# Editing a minibinder against a Gp49-like protein

The starting design is a 72-residue minibinder that rests its second and third helices against its target, the phage-derived Gp49-like protein from Dyadobacter.

Starting design: SLEDRARQNGFSPELAADFASWYSSRLAINEAAGDDDDDGKVSPSEMLEMFAHEFDVDLAETVRVARAALSQ

Target: MSKFSIRISDKVGPTRIKLYKLFIQKTCQVDDFEEEISRNCRLDREVDKIYNILEKVCNLKMLPKTMFRLLHLGEFSYQLYEAKSKSLRFYLIKVERTGKIILLGGRKSNQKADLKYLIKLMHDIESEGITNITNL

Predicted starting complex, target first:
């Protein structure tokens, strides 16, 4: 059984495709990040902006690259994406017919380190697979 | 209409409607970005790549249908 699983995000309403978040065993890194920054009201409002962008994306709306763009970080089976606010970056993948899965959130100022981690995370996901993906 | 032409060239009715909407969104985005923000604009190839990924359509088929529909 893979250590990776996904759950529906409760941060957006009904959409044409579903928004999920990645779990590594029982831990959700994006939830932990959001909790960490929730003490800063300005950053917490940026999280709201990120989820507004993601709701539009999951309703199959094309957005400007300043808000949502493809990432080309390497040779992976899944397409990588970046959702952007002034100070925050959220990283997602699309799995065929599954919708979007949020993998990680972080500050823009830590993006270089976050992208290195994301590459390692993607290799692990492709090697181990994601539990429940066939039920989506 | 672009939707009708996309359908005539091979897209299902639903996919053709989505393509026409997607194409219109690109035009609106590029107009809003203006001449001073190339990072805000979406090229034709970027639009088609994103469409193929988001709608689970083969990219080569997407390019073929889009080219045919837009040339009419």
């Amino acid at each position: 059984m893979s250590k990776f699983s996904i759950r529906i995000s409760d941060k957006v309403g009904p959409t044409r495709i579903k928004l999920y978040k990645l779990f590594i065993q029982k831990t959700c890194q994006v939830d932990d990040f959001e909790e960490e920054i929730s003490r800063n009201c300005r950053l917490d409002r940026e999280v709201d902006k990120i989820y507004n962008i993601l709701e539009k994306v999951c309703n199959l709306k094309m957005l400007p690259k300043t808000m949502f763009r493809l990432l080309h970080l390497g040779e992976f089976s899944y397409q990588l994406y970046e959702a952007k606010s002034k100070s925050l970056r959220f990283y997602l993948i699309k799995v065929e017919r599954t919708g979007k899965i949020i993998l990680l959130g972080g500050r823009k100022s830590n993006q270089k380190a976050d992208l290195k981690y994301l590459i390692k995370l993607m290799h692990d996901i492709e090697s181990e697979g994601i539990t429940n993906i066939t039920n989506l | 209409s672009l939707e009708d032409r996309a359908r005539q060239n091979g897209f299902s009715p639903e996919l053709a409607a989505d393509f026409a909407s997607w194409y219109s969104s690109r035009l609106a985005i590029n107009e809003a970005a203006g001449d001073d923000d190339d990072d805000g604009k979406v090229s034709p190839s970027e639009m088609l790549e994103m469409f193929a990924h988001e709608f689970d359509v083969d990219l080569a088929e997407t390019v073929r249908v889009a080219r045919a529909a837009l040339s009419q």

On binder helix 2, Trp22, Ser25, Arg26 and Ile29 cover a target loop running from Leu60 to Pro64, all of them touching its Met62, while Asp18 forms a salt bridge with target Arg16. On helix 3, Glu46 pairs with target Lys65, Glu49 and Met50 lie against target Leu70, and Phe55 meets target Leu60. Binder Glu54 hydrogen-bonds to target Tyr81 and pairs with target Lys100, both on strands. Just past the helix, binder Asp56 pairs with target Lys94.

Every structure and outcome here comes from computation, and none was measured in an assay.

## 1. G40W/F55Y

What happens when a loop glycine becomes tryptophan and Phe55 on binder helix 3 gains a hydroxyl?

G40W/F55Y is predicted to weaken binding greatly. Gly40 only grazed target Pro64, and Phe55 lay against target Leu60. The variant cannot be placed reliably, so its contacts are unknown. The loop may need glycine's flexibility, or the hydroxyl may sit poorly beside leucine, but the two effects cannot be separated.

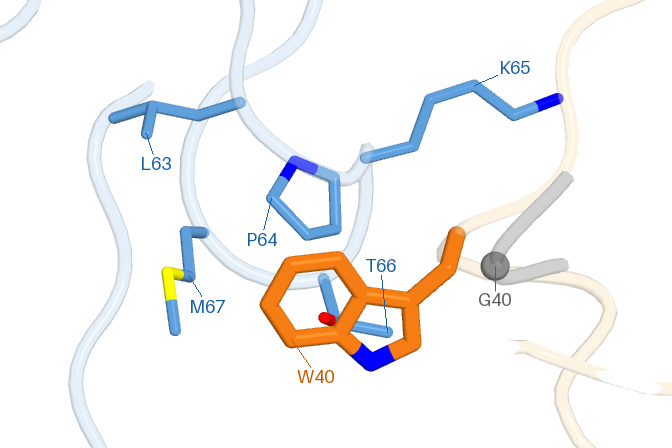
G40W near target Leu63, Pro64 and Lys65, with the variant laid onto the earlier pose, the old side chain gray, the new one orange and the target's residues blue. Each close-up shows one of several predicted models, with close polar atoms joined by dashes; the text follows the consensus of the predictions, so the two can differ.

## 2. E54W

How does tryptophan fare in place of Glu54 on binder helix 3?

E54W underperforms the starting design in silico. The glutamate engaged both Tyr81 and Lys100 of the target, and no dependable arrangement emerges without it. A bulky, neutral indole cannot form the salt bridge, which probably contributes to the loss.

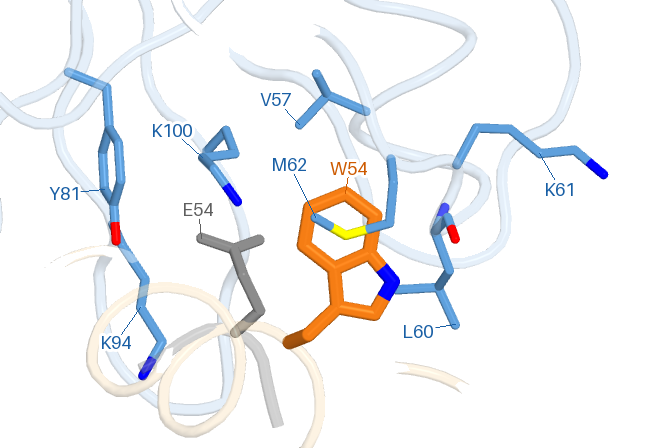
E54W among target residues including Leu60, Tyr81 and Lys100.

## 3. D18W

What if tryptophan replaces Asp18 on binder helix 2?

With D18W, the design is predicted to bind far more weakly. Aspartate offered a negative charge to target Arg16, and the variant has no clear position on the target. Losing that pairing is a plausible cause, though the added bulk may matter too.

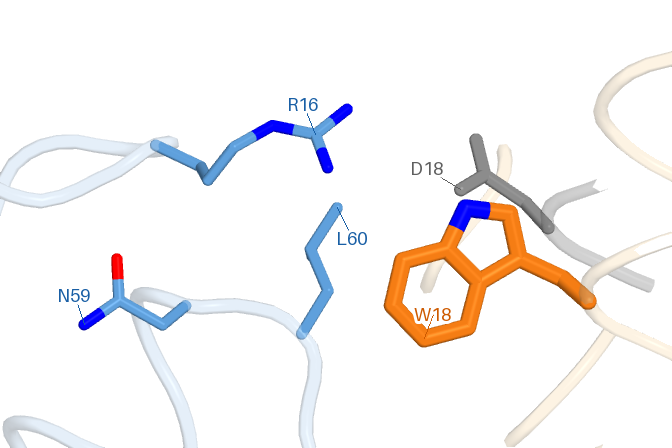
D18W beside target Arg16, Asn59 and Leu60.

## 4. R26E

What does reversing the charge of Arg26 on binder helix 2 do?

R26E is predicted to be very harmful. Arg26 leaned on target Met62, and the variant's placement is uncertain. Contact with an uncharged methionine does not readily explain so large an effect. One possibility is that glutamate here is repelled by other groups on this acidic binder.

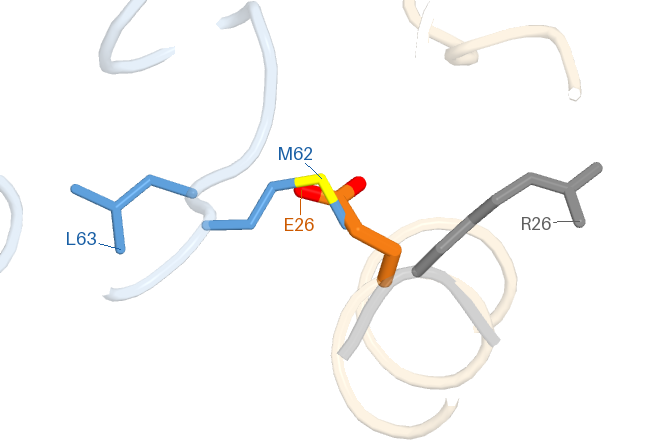
R26E laid onto the earlier pose, near target Met62 and Leu63.

## 5. H53Q/E54F

How do glutamine and phenylalanine fare at adjacent positions on binder helix 3?

H53Q/E54F underperforms in silico by a wide margin. His53 made only glancing contact with target Gln79, Tyr81 and Lys94, whereas Glu54 made polar bonds that phenylalanine cannot. No trustworthy complex is predicted. Design 2 casts suspicion on the lost glutamate, but H53Q may share the blame.

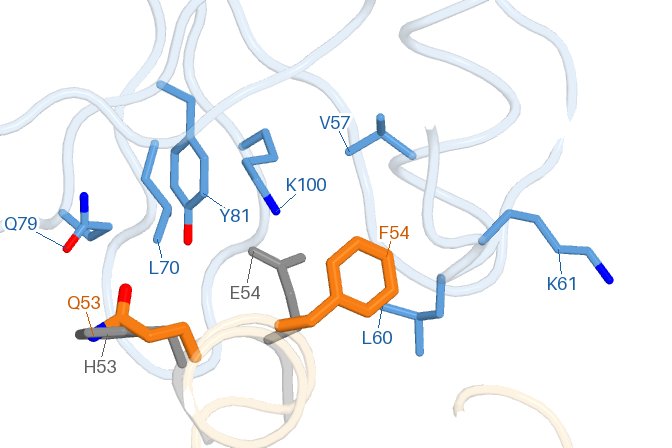
H53Q/E54F laid onto the earlier pose, with target residues including Gln79, Tyr81 and Lys100.

## 6. R26P/M50S

What follows from putting proline in binder helix 2 and serine in helix 3?

Together, R26P and M50S are predicted to weaken binding, so the start remains the best design so far. Arg26 rested on target Met62 and Met50 on target Leu70, but where their replacements sit is unclear. Proline lacks the backbone NH that helices use for hydrogen bonding and could distort helix 2, although this pair alone cannot show that.

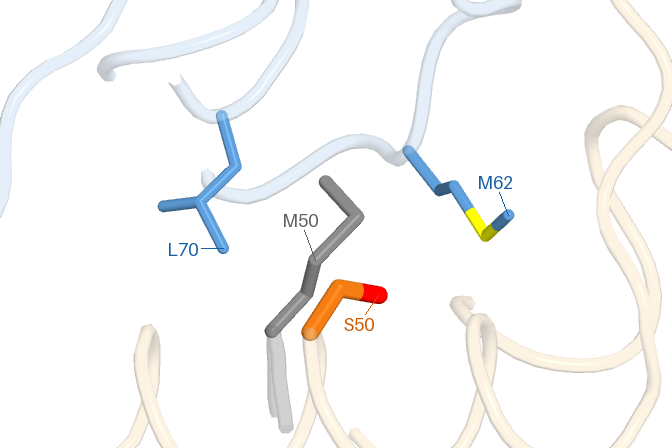
M50S, one edit of the pair, with target Met62 and Leu70.

## 7. M50S

What does serine at binder position 50 do by itself?

M50S is predicted to strengthen binding and is carried forward. Met50 lay against target Leu70, while the much shorter Ser50 just brushes target Met62. Binder Glu46 and Glu49 also lose their packing against target Lys65 and Leu70, respectively.

Lost contacts do not explain a gain, though a smaller side chain may let helix 3 settle more comfortably. The comparison does point to proline as the liability in design 6.

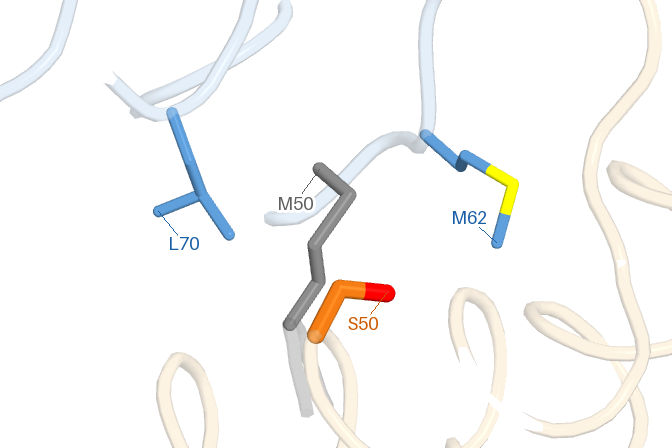
M50S with target Met62 and Leu70.

## 8. D18P

How does proline fare in place of binder Asp18?

D18P underperforms the best design so far in silico. The salt bridge to target Arg16 disappears, and Pro18 finds no lasting partner. Binder Glu46 and Glu49 regain their packing on target Lys65 and Leu70, without making up the difference. As with D18W, the missing charge is a likely cause, and proline may also strain the helix.

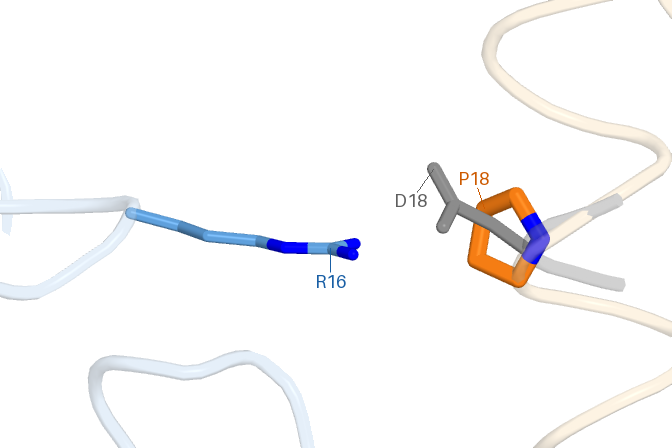
D18P next to target Arg16.

## 9. R26A

What happens when binder Arg26 is trimmed to alanine?

R26A is predicted to be harmless, but it offers no advantage and Arg26 stays. Packing against target Met62 dwindles to a light touch, so that contact appears dispensable. Since helix-friendly alanine is tolerated, the earlier losses here probably reflect what glutamate and proline introduce more than the absence of arginine.

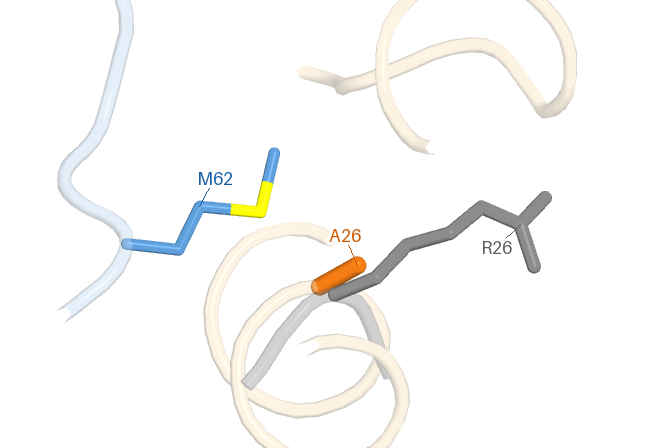
R26A next to target Met62.

## 10. I29M

Does exchanging isoleucine for methionine on binder helix 2 matter?

The I29M design is predicted to bind more weakly. Both side chains cover target Met62, Leu63 and Pro64, and binder Glu46 even regains packing against target Lys65, so the contacts leave the loss unexplained. Branched isoleucine may fit the loop better than flexible methionine, which gives up more freedom when held in place.

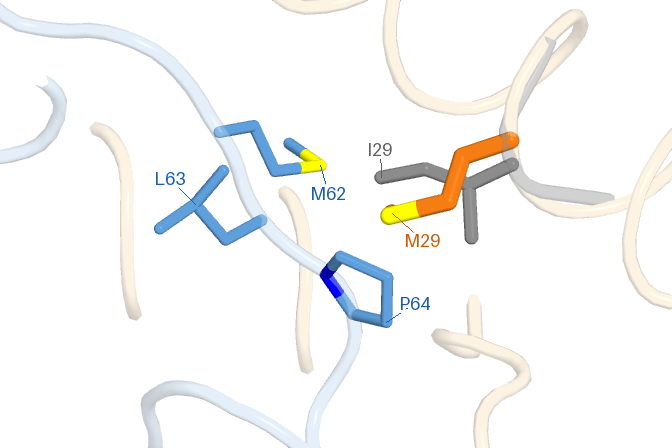
I29M with target Met62, Leu63 and Pro64.

## 11. E54Y

What does tyrosine, a ring with a polar tip, do at binder position 54?

E54Y is predicted to be harmful. Tyr54 nestles against target Val57, Leu60, Phe68 and Tyr81, but gives up the hydrogen bond to target Tyr81 and the salt bridge to target Lys100. The new nonpolar contact seems to be worth less than the polar bonds it replaces.

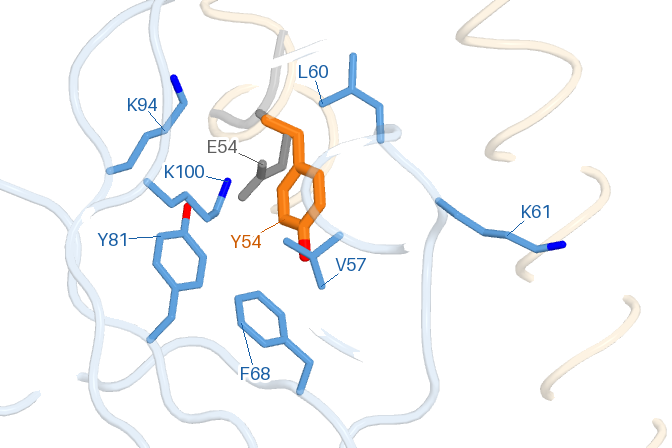
E54Y with target Val57, Leu60, Phe68, Tyr81 and Lys100.

## 12. D18E/E54V

What if binder Asp18 lengthens to glutamate while Glu54 becomes valine?

D18E/E54V is predicted to weaken binding sharply. The original residues paired with target Arg16 and Lys100, and the variant finds no well-defined seat. Glu18 keeps its charge, whereas Val54 loses it and is less suited to a helix. Valine is thus the likelier culprit, but neither edit is tested alone.

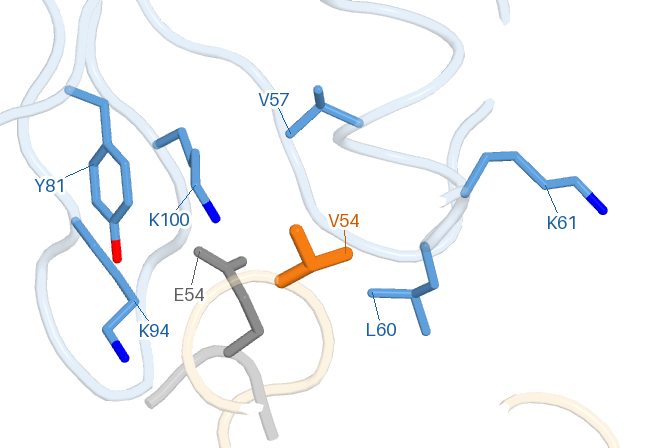
E54V, one edit of the pair, near target Leu60, Tyr81 and Lys100.

## 13. D35E

What is the effect of lengthening Asp35 in a binder loop?

D35E leaves predicted binding about the same and is not kept. Neither residue makes sustained contact with the target, and the charge is preserved, so the interface presumably has little to respond to.

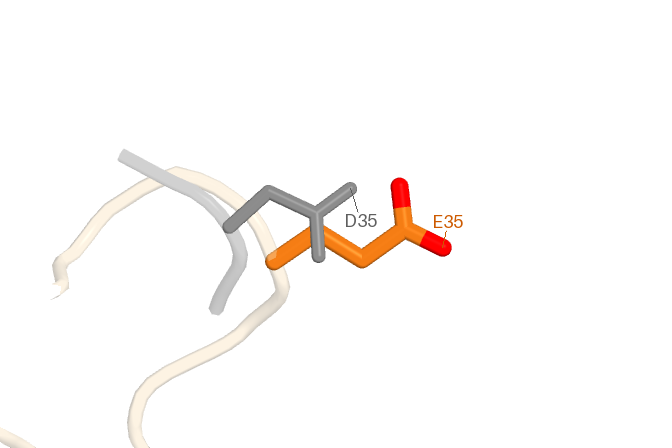
D35E, with no target residue close enough to be drawn.

## 14. D18Q/W22L

How does binder helix 2 fare with glutamine at 18 and leucine at 22?

In silico, D18Q/W22L falls far behind the best design so far. Asp18 paired with target Arg16, and Trp22 spread across target Leu60, Lys61 and Met62. The variant's position is too uncertain to read contacts from. Glutamine removes a charge and leucine offers less surface than tryptophan, so either or both could be responsible.

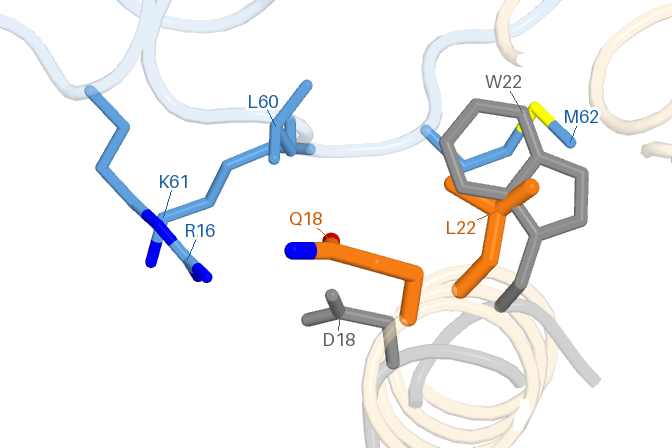
D18Q/W22L with target Arg16, Leu60, Lys61 and Met62.

## 15. S25D

What happens when Ser25 on binder helix 2 becomes aspartate?

The S25D design is predicted to bind more tightly, and the edit is kept alongside M50S. Just before this edit, Ser25 only skimmed target Met62. Asp25 packs against that methionine, hydrogen-bonds to its backbone and forms a salt bridge with target Lys61. A short acidic side chain appears well matched to a loop that presents a positive charge beside an available backbone NH.

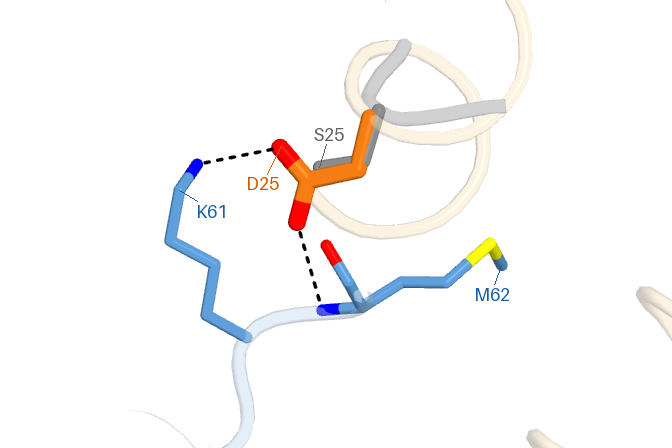
S25D beside target Lys61 and Met62.

## 16. D39E/H53N

What comes of a longer acid at binder loop position 39 together with asparagine at 53 on helix 3?

D39E/H53N outperforms the best design so far in silico, and both edits are carried forward. Residue 39 touches target Lys65 lightly before and after. By this stage, His53 hydrogen-bonded to target Tyr81 and pressed against target Gln79 and Lys94; Asn53 keeps only the hydrogen bond. A backbone hydrogen bond from binder Lys41 to target Lys65 is also lost.

These contacts do not account for the gain. Asparagine may supply the bond with less crowding, but neither edit can be credited alone.

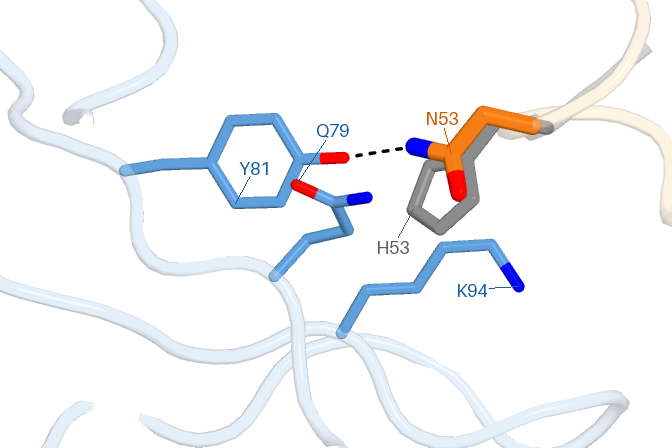
H53N, one edit of the pair, with target Gln79, Tyr81 and Lys94.

## 17. E54Y

How does tyrosine at binder position 54 fare with Asp25, Glu39 and Asn53 now present?

Here E54Y is predicted to be very harmful and is dropped. The ring lies against target Val57, Phe68, Tyr81 and Lys100, but glutamate's hydrogen bond and salt bridge are gone. Binder Lys41 recovers its backbone bond to target Lys65, and binder Asn53 gains contact with target Gln79. As in design 11, extra packing seems a poor substitute for the carboxylate.

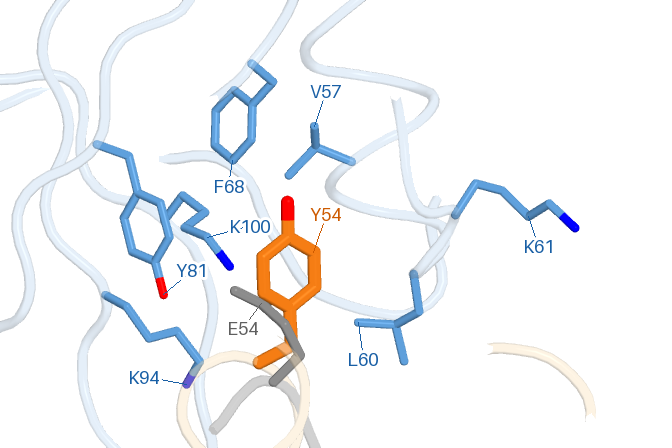
E54Y among target Val57, Phe68, Tyr81 and Lys100.

## The final design and what the target wants

The best design overall is design 16, which carries S25D/D39E/M50S/H53N. Its complex is modelled with confidence, and it is predicted to bind far more tightly than the start.

Final design: SLEDRARQNGFSPELAADFASWYSDRLAINEAAGDDDDEGKVSPSEMLESFANEFDVDLAETVRVARAALSQ

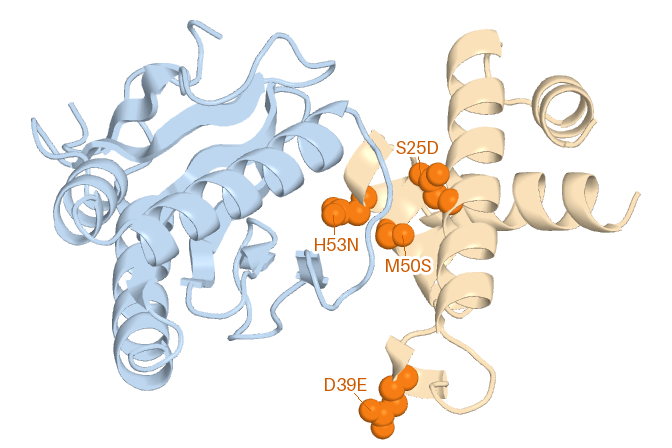
The whole final complex, with the target pale blue, the binder pale orange and the side chains that differ from the start as orange spheres.

The predictions favor a binder that covers the target's Leu60 to Pro64 loop with nonpolar side chains. Binder Trp22, Ile29, Val42, Met47 and Phe55 provide that cover. Isoleucine is preferred to methionine at 29, while Trp22 and Phe55 are changed only in pairs, and Val42 and Met47 are untested.

Around this patch, they favor acids that meet the target's basic residues. The evidence is best for binder Asp18 with target Arg16, binder Asp25 with target Lys61 and the Met62 backbone, and binder Glu54 with target Tyr81 and Lys100. Binder Glu14, Glu46 and Asp56 add untested salt bridges to target Arg16, Lys65 and Lys94, respectively, though Asp56 also sits near the like charge of target Glu96.

Elsewhere on the binder, they favor a small serine at 50, and asparagine at 53 in combination with glutamate at 39. Position 26 accepts arginine or alanine. The predictions argue against glutamate at 26, proline at 18 or 26, and trading the acids at 18 and 54 for aromatic bulk, even where a ring touches more of the target.